# Nanobody substitutions at the interface with heat shock protein HspQ

The surface of heat shock protein HspQ from Gammaproteobacteria that this nanobody covered combined a helix, several strands and the loops beside them. The helix presented tryptophan, methionine, glutamine and lysine, the strands carried aromatic and polar side chains and two aspartates, and the loops added phenylalanine, methionine and threonine.

The HspQ target sequence was: MENDILFNIGQLIYHKKFNYRGVIIDVDPHFMLTEQWYQKMANSQPPKDQPWYHVLVHNSAQQTYVAQRNLTDDKSQKPINHPEIDHHFSGFSEGKYNLGLRIN

The starting nanobody sequence was: DVQLVESGGGLVQAGGSLRLSCAASGFTPNVLYEYWGRQAPGKGREWVSGIESFLDQTAYASSVKGRFTISRDNAKNTLYLQMNNLKPEDTALYYCAREGFRRGGFEYWGQGTQVTVSS

This is the structural model for those sequences.
Amino acid sequence: MENDILFNIGQLIYHKKFNYRGVIIDVDPHFMLTEQWYQKMANSQPPKDQPWYHVLVHNSAQQTYVAQRNLTDDKSQKPINHPEIDHHFSGFSEGKYNLGLRIN
Amino acid sequence: DVQLVESGGGLVQAGGSLRLSCAASGFTPNVLYEYWGRQAPGKGREWVSGIESFLDQTAYASSVKGRFTISRDNAKNTLYLQMNNLKPEDTALYYCAREGFRRGGFEYWGQGTQVTVSS
């Protein structure tokens, strides 16, 4: 189905319109932020009823919220340079970030 | 937490200019975008202009497009609104705000700065 989640937490992605790499840190099955931001800032008006992703942007301190239709797999398999990586992930192997099992 | 303090308001004649500033302390790391709103006496809040944290993409209300310019100085943690060709209908209390990535939105607002445009 078109609304299926195609990308997972820890997966490297490429933003097709703005041409940047990133890593997914969270997934919403549909648009879940504010209507004001969507109406005022999301000029292309991506469908709200498909998955939307929280992404840490490579070579940046920034985070983005992006619709599934704008993303594709990043085939480079290279790590993401972002100051918040270690707040979300325990490691990187085989081209993806891992949450790992954390035991106190 | 984040404190937003607006400044730069005042009394100005129609056709004049003002530059508003919004200084932030206690910066939040997960800001989706920052914006200016305004509220005229006896009216609801009106969104005026916004700037996204990523790539500094901007948007404007139709009533101010071409006259107002939003900008940001990350080194000073300060948001600006340059207001040119001011009109009496621009008279309002101007607020800055920040919105994060929490579901349903989480916003911080300043107390506002008064702009009064005389004809």
């Amino acid at each position: 189905m078109e609304n299926d989640i195609l990308f997972n937490i820890g997966q490297l992605i490429y933003h097709k319109k703005f041409n940047y790499r990133g890593v997914i840190i969270d997934v919403d099955p549909h648009f879940m932020l504010t209507e004001q931001w969507y109406q005022k800032m999301a000029n292309s008006q991506p469908p709200k009823d498909q998955p939307w992703y929280h992404v840490l942007v490579h070579n940046s301190a920034q985070q983005t919220y992006v619709a599934q239709r704008n993303l594709t797999d990043d085939k480079s398999q290279k790590p993401i340079n972002h100051p918040e990586i270690d707040h979300h992930f325990s490691g990187f192997s085989e081209g993806k970030y891992n949450l790992g099992l954390r035991i106190n | 937490d984040v404190q937003l303090v607006e400044s730069g308001g005042g009394l100005v004649q129609a056709g004049g200019s003002l530059r508003l500033s919004c200084a932030a302390s206690g910066f939040t790391p997960n800001v989706l975008y920052e914006y200016w709103g305004r509220q005229a006496p006896g009216k609801g809040r009106e969104w005026v202009s916004g700037i996204e944290s990523f790539l500094d993409q901007t948007a404007y209300a139709s009533s101010v497009k071409g006259r107002f310019t939003i900008s940001r100085d990350n080194a000073k943690n300060t948001l600006y609104l340059q207001m040119n060709n001011l009109k009496p209908e621009d008279t309002a209390l101007y607020y800055c705000a920040r919105e994060g990535f929490r579901r349903g939105g989480f916003e911080y607002w300043g107390q506002g700065t008064q702009v009064t445009v005389s004809s």

All structures and changes in binding were computed from predicted interfaces, and none was measured. Residues were numbered sequentially along each chain, without an antibody numbering scheme. Each round made one substitution in the incumbent, the best design up to that point.

## The target's helix and outlying loops

Round 1 introduced Glu52Met in CDR2, where the glutamate hydrogen-bonded to target Trp37 and lay against both Trp37 and Met41. The modelled interface deteriorated sharply. No reliable binding pose emerged, so the cause could only be inferred: a polar side chain may have suited this edge of the helix better than a flexible, nonpolar one.

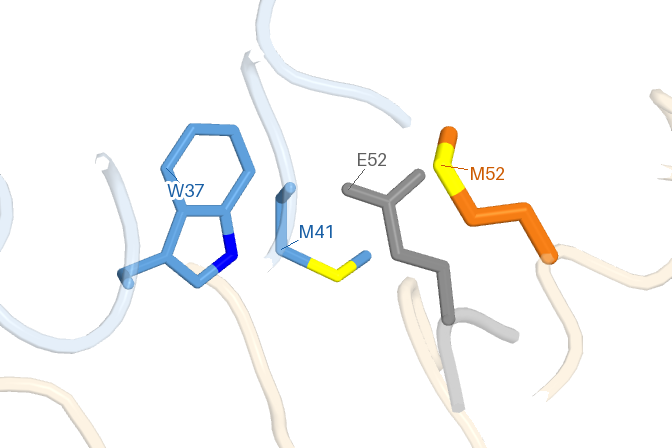
Glu52Met is shown beside target Trp37 and Met41, with the old side chain in gray, the new one in orange and target residues in blue. In every panel, a dashed line is a polar contact in that particular model; a bond that most other predictions lack is treated as absent in the text.

In round 2, Gly104Ser altered a CDR3 glycine whose backbone was hydrogen-bonded to that of target Met32. The calculation strongly disfavored it and could not place the nanobody with confidence. Glycine adopts backbone angles that are costly for other residues, and the loop may have relied on this freedom.

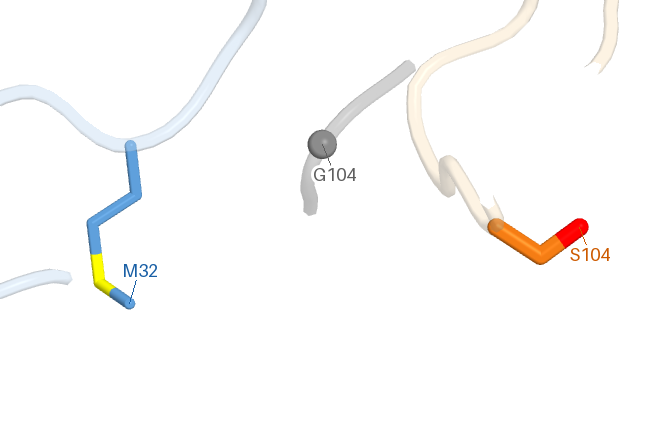
Gly104Ser is shown near target Met32, with the variant laid onto the earlier design's pose.

Round 3 tested Pro29Ser at a CDR1 position with no consistent target contact. Computed binding went up, and the variant became the incumbent. The serine only grazed target Glu84, too little to explain the gain. Removing the proline ring may have let CDR1 settle more comfortably.

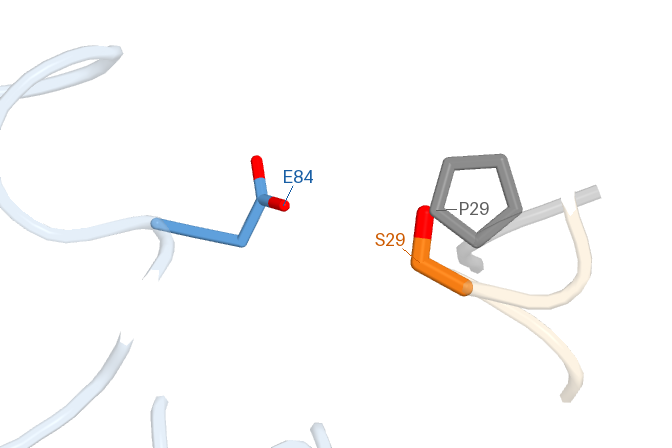
Pro29Ser is shown with target Glu84.

Round 4 applied Leu32Ile to the CDR1 leucine resting on target Trp37. This variant underperformed the incumbent in silico by a wide margin, and its pose was uncertain. The two side chains are equal in size, but isoleucine branches next to the backbone, which may have spoiled the fit against the tryptophan.

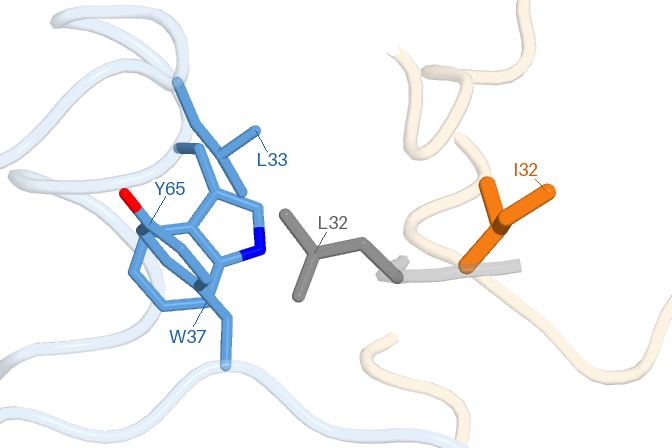
Leu32Ile is shown among target Leu33, Trp37 and Tyr65.

In round 5, Gly104Arg replaced the glycine that shared a backbone hydrogen bond with target Met32. The substitution was predicted to be harmful, although that bond survived. Since the much smaller serine had cost more, bulk alone was a poor explanation, and the loss of glycine's backbone freedom seemed a likelier common cause.

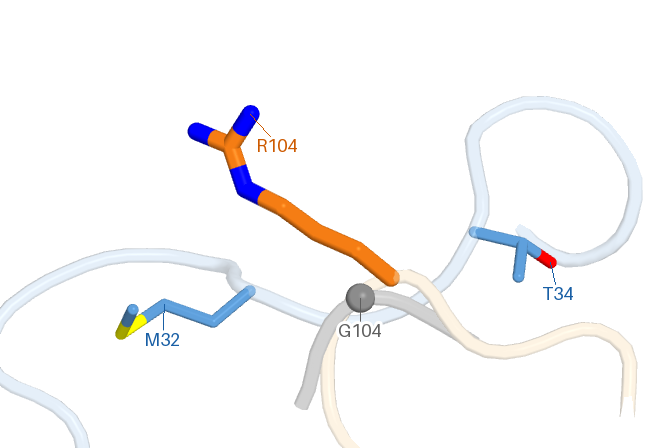
Gly104Arg is shown beside target Met32 and Thr34.

## The strand face and neighboring aromatics

Round 6 introduced Leu55Pro in CDR2, where the leucine made only glancing contact with target Phe18. The modelled interface improved, and the new incumbent carried Pro29Ser/Leu55Pro. The proline sat against Phe18, while binder Phe54 left that residue and gained contact with target Gln62. Proline's rigid ring may have shaped the loop to fit this surface. Binder Glu52 also lost its hydrogen bond to target Trp37, suggesting that this bond alone had not accounted for round 1.

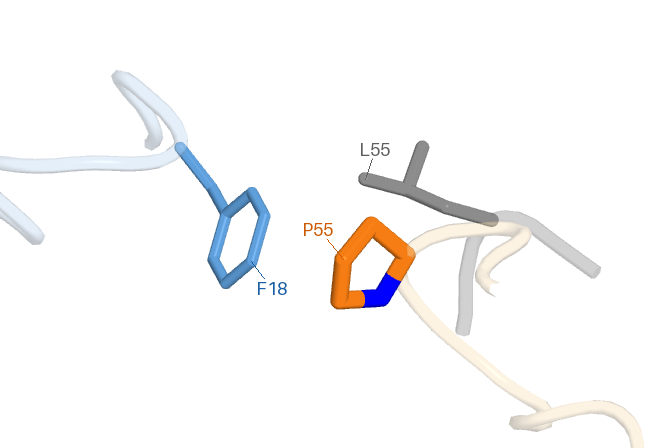
Leu55Pro is shown next to target Phe18.

Round 7 tested Phe101Ala in CDR3, removing a ring that lay across target His54, Gln63, Thr64 and Tyr65. Computed binding fell steeply, and no dependable pose remained. A methyl group probably could not cover the broad patch of strand that the ring had buried.

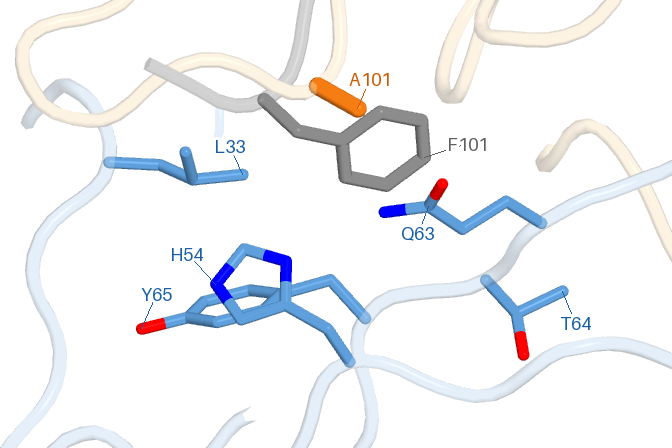
Phe101Ala is shown with target Leu33, His54, Gln63, Thr64 and Tyr65.

Round 8 made Leu32Ile in the design that now contained Pro55, with the leucine still against target Trp37. It was heavily disfavored by the calculation. This time a pose was obtained, in which the isoleucine touched target Leu33 and Tyr65 instead of Trp37. Binder Tyr33 lost its hydrogen bond to target Gln36, and binder Glu52 and Ala59 lost their packing against target Trp37 and Met41, respectively. The altered branching appeared to unsettle contacts along the helix.

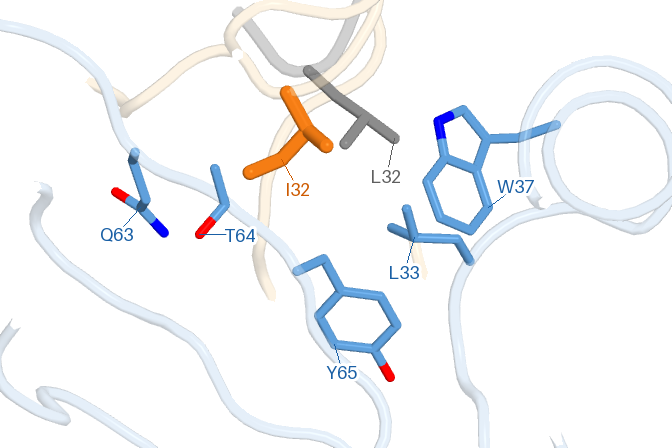
Leu32Ile is shown with target Leu33, Trp37, Gln63, Thr64 and Tyr65.

In round 9, Phe54Gln replaced the CDR2 ring nestled among target Tyr20, Val57, Gln62 and Thor64. A large deterioration of the modelled interface followed, with no trustworthy placement of the nanobody. A flexible amide was presumably a poor substitute for an aromatic ring on this partly hydrophobic patch.

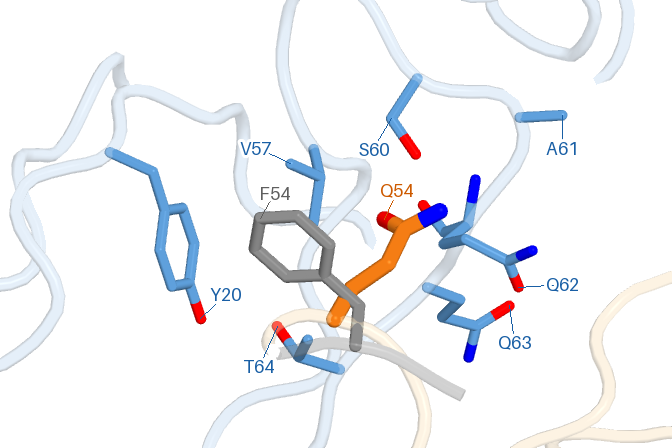
Phe54Gln is overlaid on the earlier design's pose, near target residues including Tyr20, Val57, Gln62 and Thr64.

## The junction of loop and helix

Round 10 applied Tyr33Phe to a CDR1 tyrosine that hydrogen-bonded to target Gln36 and leaned on Trp37 and Met41. The variant underperformed in silico. Its ring kept both packing contacts, but the bond to Gln36 disappeared. Elsewhere, binder Asn30 gained a hydrogen bond to target Glu84, binder Glu52 exchanged packing against target Trp37 for a hydrogen bond, and binder Ala59 parted from target Met41. The hydroxyl therefore seemed to help position the nanobody on the helix.

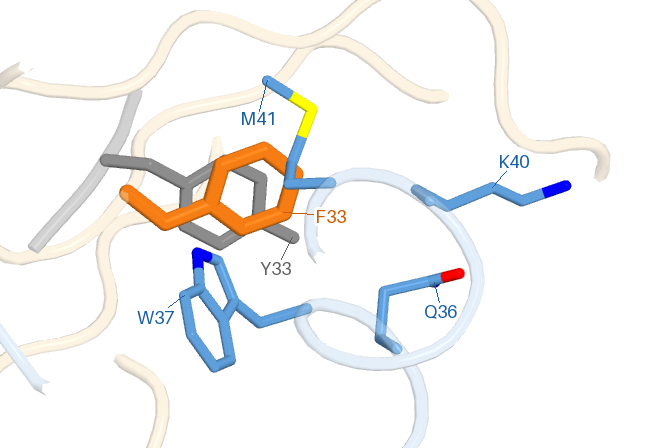
Tyr33Phe is shown with target Gln36, Trp37, Lys40 and Met41.

Round 11 placed Gly104Arg in the current incumbent, whose glycine still bonded to the backbone of target Met32. Computed binding went down. Here the arginine lost the hydrogen bond and merely brushed target Met32, Leu33 and Thr34. Arginine had now been disfavored both with and without that bond, consistent with a preference for glycine itself.

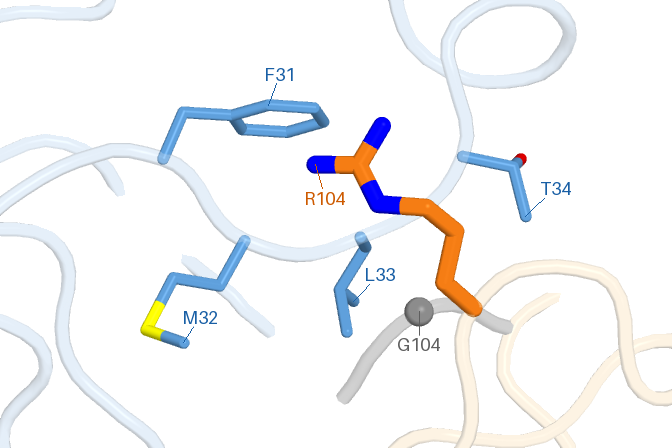
Gly104Arg is shown alongside target Phe31, Met32, Leu33 and Thr34.

In round 12, Glu99Leu changed a CDR3 glutamate that lay against target Thr34 and hydrogen-bonded to it. The calculation disfavored the substitution. Leucine contacted target Thr34 and Trp37, and binder Leu32 reached target Tyr65, but the bond to Thr34 was lost, as was that between binder Tyr33 and target Gln36. The added nonpolar packing may have come at the price of displacing neighbors on the helix.

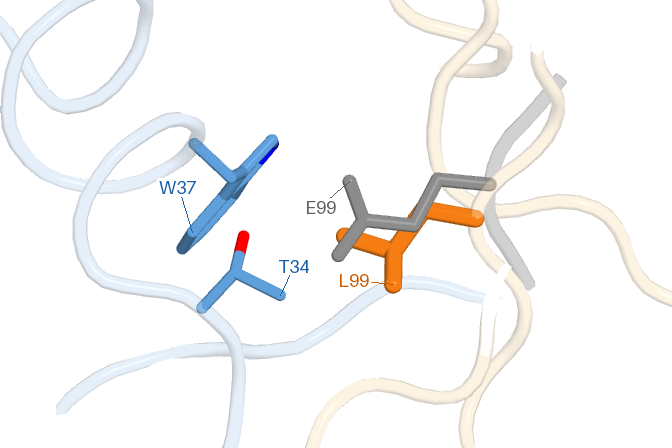
Glu99Leu is shown with target Thr34 and Trp37.

## The acidic patch and other polar contacts

Round 13 tested Arg103Leu in CDR3, where the arginine formed salt bridges with target Asp26 and Asp28 and rested on Met32. It was predicted to be very harmful, and the binding pose became uncertain. Leucine offered nonpolar surface but no charge to pair with the aspartates, the most likely reason for the loss.

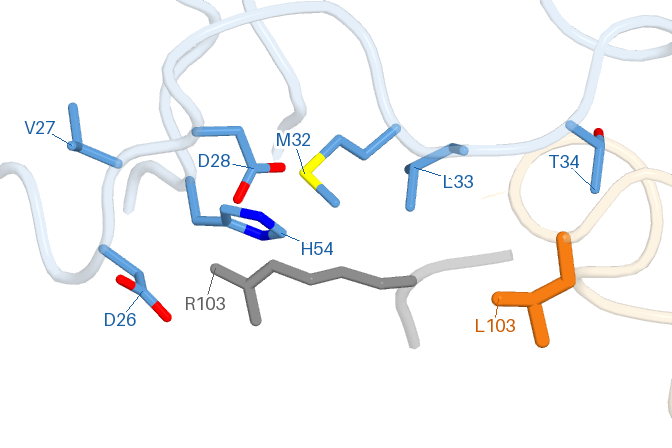
Arg103Leu is superimposed on the earlier design's pose, near target residues including Asp26, Asp28 and Met32.

Round 14 introduced Ser53Arg at a CDR2 serine in marginal contact with target Gln62. Computed binding dropped far below that of the incumbent, and no convincing pose was found. The serine's slight contact did not explain so large an effect. A long, charged side chain may have crowded the interface or distorted the loop carrying binder Phe54.

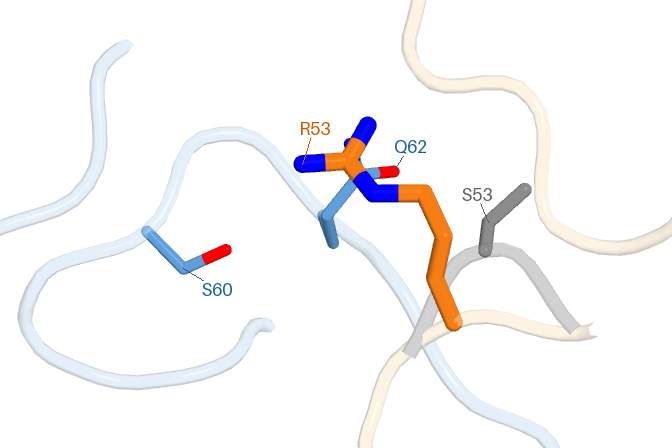
Ser53Arg is shown near target Ser60 and Gln62, with the variant laid onto the earlier design's pose.

In round 15, Tyr35Met replaced the CDR1 tyrosine that lay against target Gln36. The modelled interface deteriorated greatly, leaving the nanobody without a well-defined placement. The flat ring may have supported both the glutamine and the neighboring binder loops in a way that methionine could not.

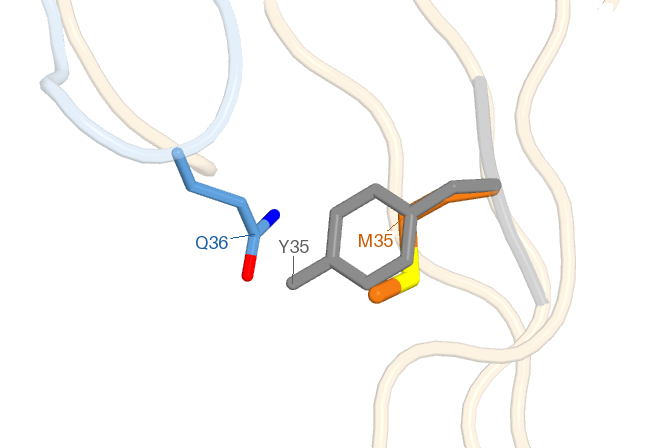
Tyr35Met is overlaid on the earlier design's pose beside target Gln36.

Round 16 applied Glu99Ser to the glutamate that touched and hydrogen-bonded to target Thr34. The substitution was predicted to be harmless but brought no clear gain, so the incumbent was retained. Serine scarcely reached Thr34, while binder Asn30 gained a hydrogen bond to target Glu84. The glutamate's bond thus appeared dispensable or replaceable, and the earlier penalty for leucine more plausibly reflected its nonpolar bulk.

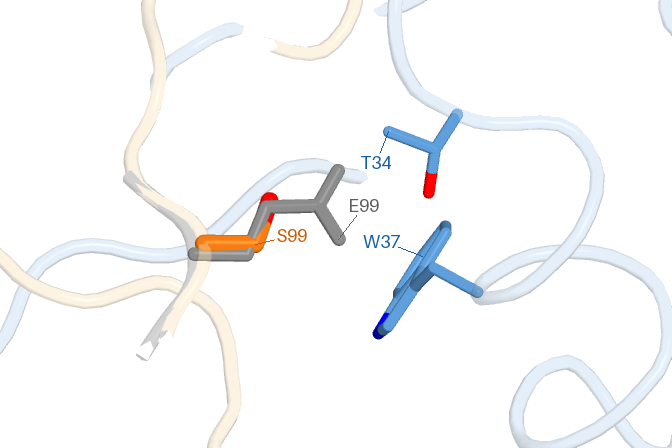
Glu99Ser is shown with target Thr34 and Trp37.

## The interface as a whole

The best design overall was Pro29Ser/Leu55Pro. It far outperformed the starting nanobody in silico, although its interface was predicted with only moderate confidence. Its contacts also included two absent at the start: binder Asn30 touched and hydrogen-bonded to target Gln63, and binder Gln57 joined Pro55 against target Phe18.

Its sequence was: DVQLVESGGGLVQAGGSLRLSCAASGFTSNVLYEYWGRQAPGKGREWVSGIESFPDQTAYASSVKGRFTISRDNAKNTLYLQMNNLKPEDTALYYCAREGFRRGGFEYWGQGTQVTVSS

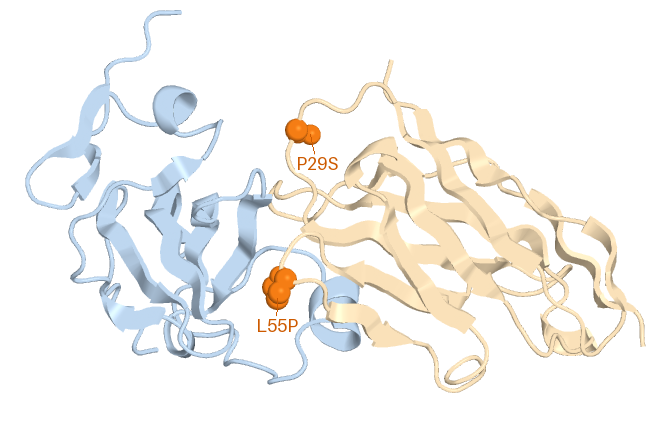
The whole final complex is shown with HspQ in pale blue, the nanobody in pale orange and the Pro29Ser/Leu55Pro side chains as orange spheres.

The predictions favored a binder with aromatic rings at positions 54 and 101 to cover the target's strands, arginine at 103 to pair with target Asp26 and Asp28, and glycine at 104 against the backbone of target Met32. Along the helix, they favored binder Leu32, Tyr33 with its hydroxyl, Tyr35 and Glu52 over the alternatives tried. Binder position 99 accepted either glutamate or serine, both polar, and position 53 was better left small.

The changes to avoid, by the same predictions, were removing those rings or the positive charge, adding a side chain at 104, branching next to the backbone at 32, and placing methionine at 52, arginine at 53 or leucine at 99. Both computed gains, serine at 29 and proline at 55, came at loop positions that had made little contact with the target, and probably worked by adjusting loop shape while leaving the main contact residues in place.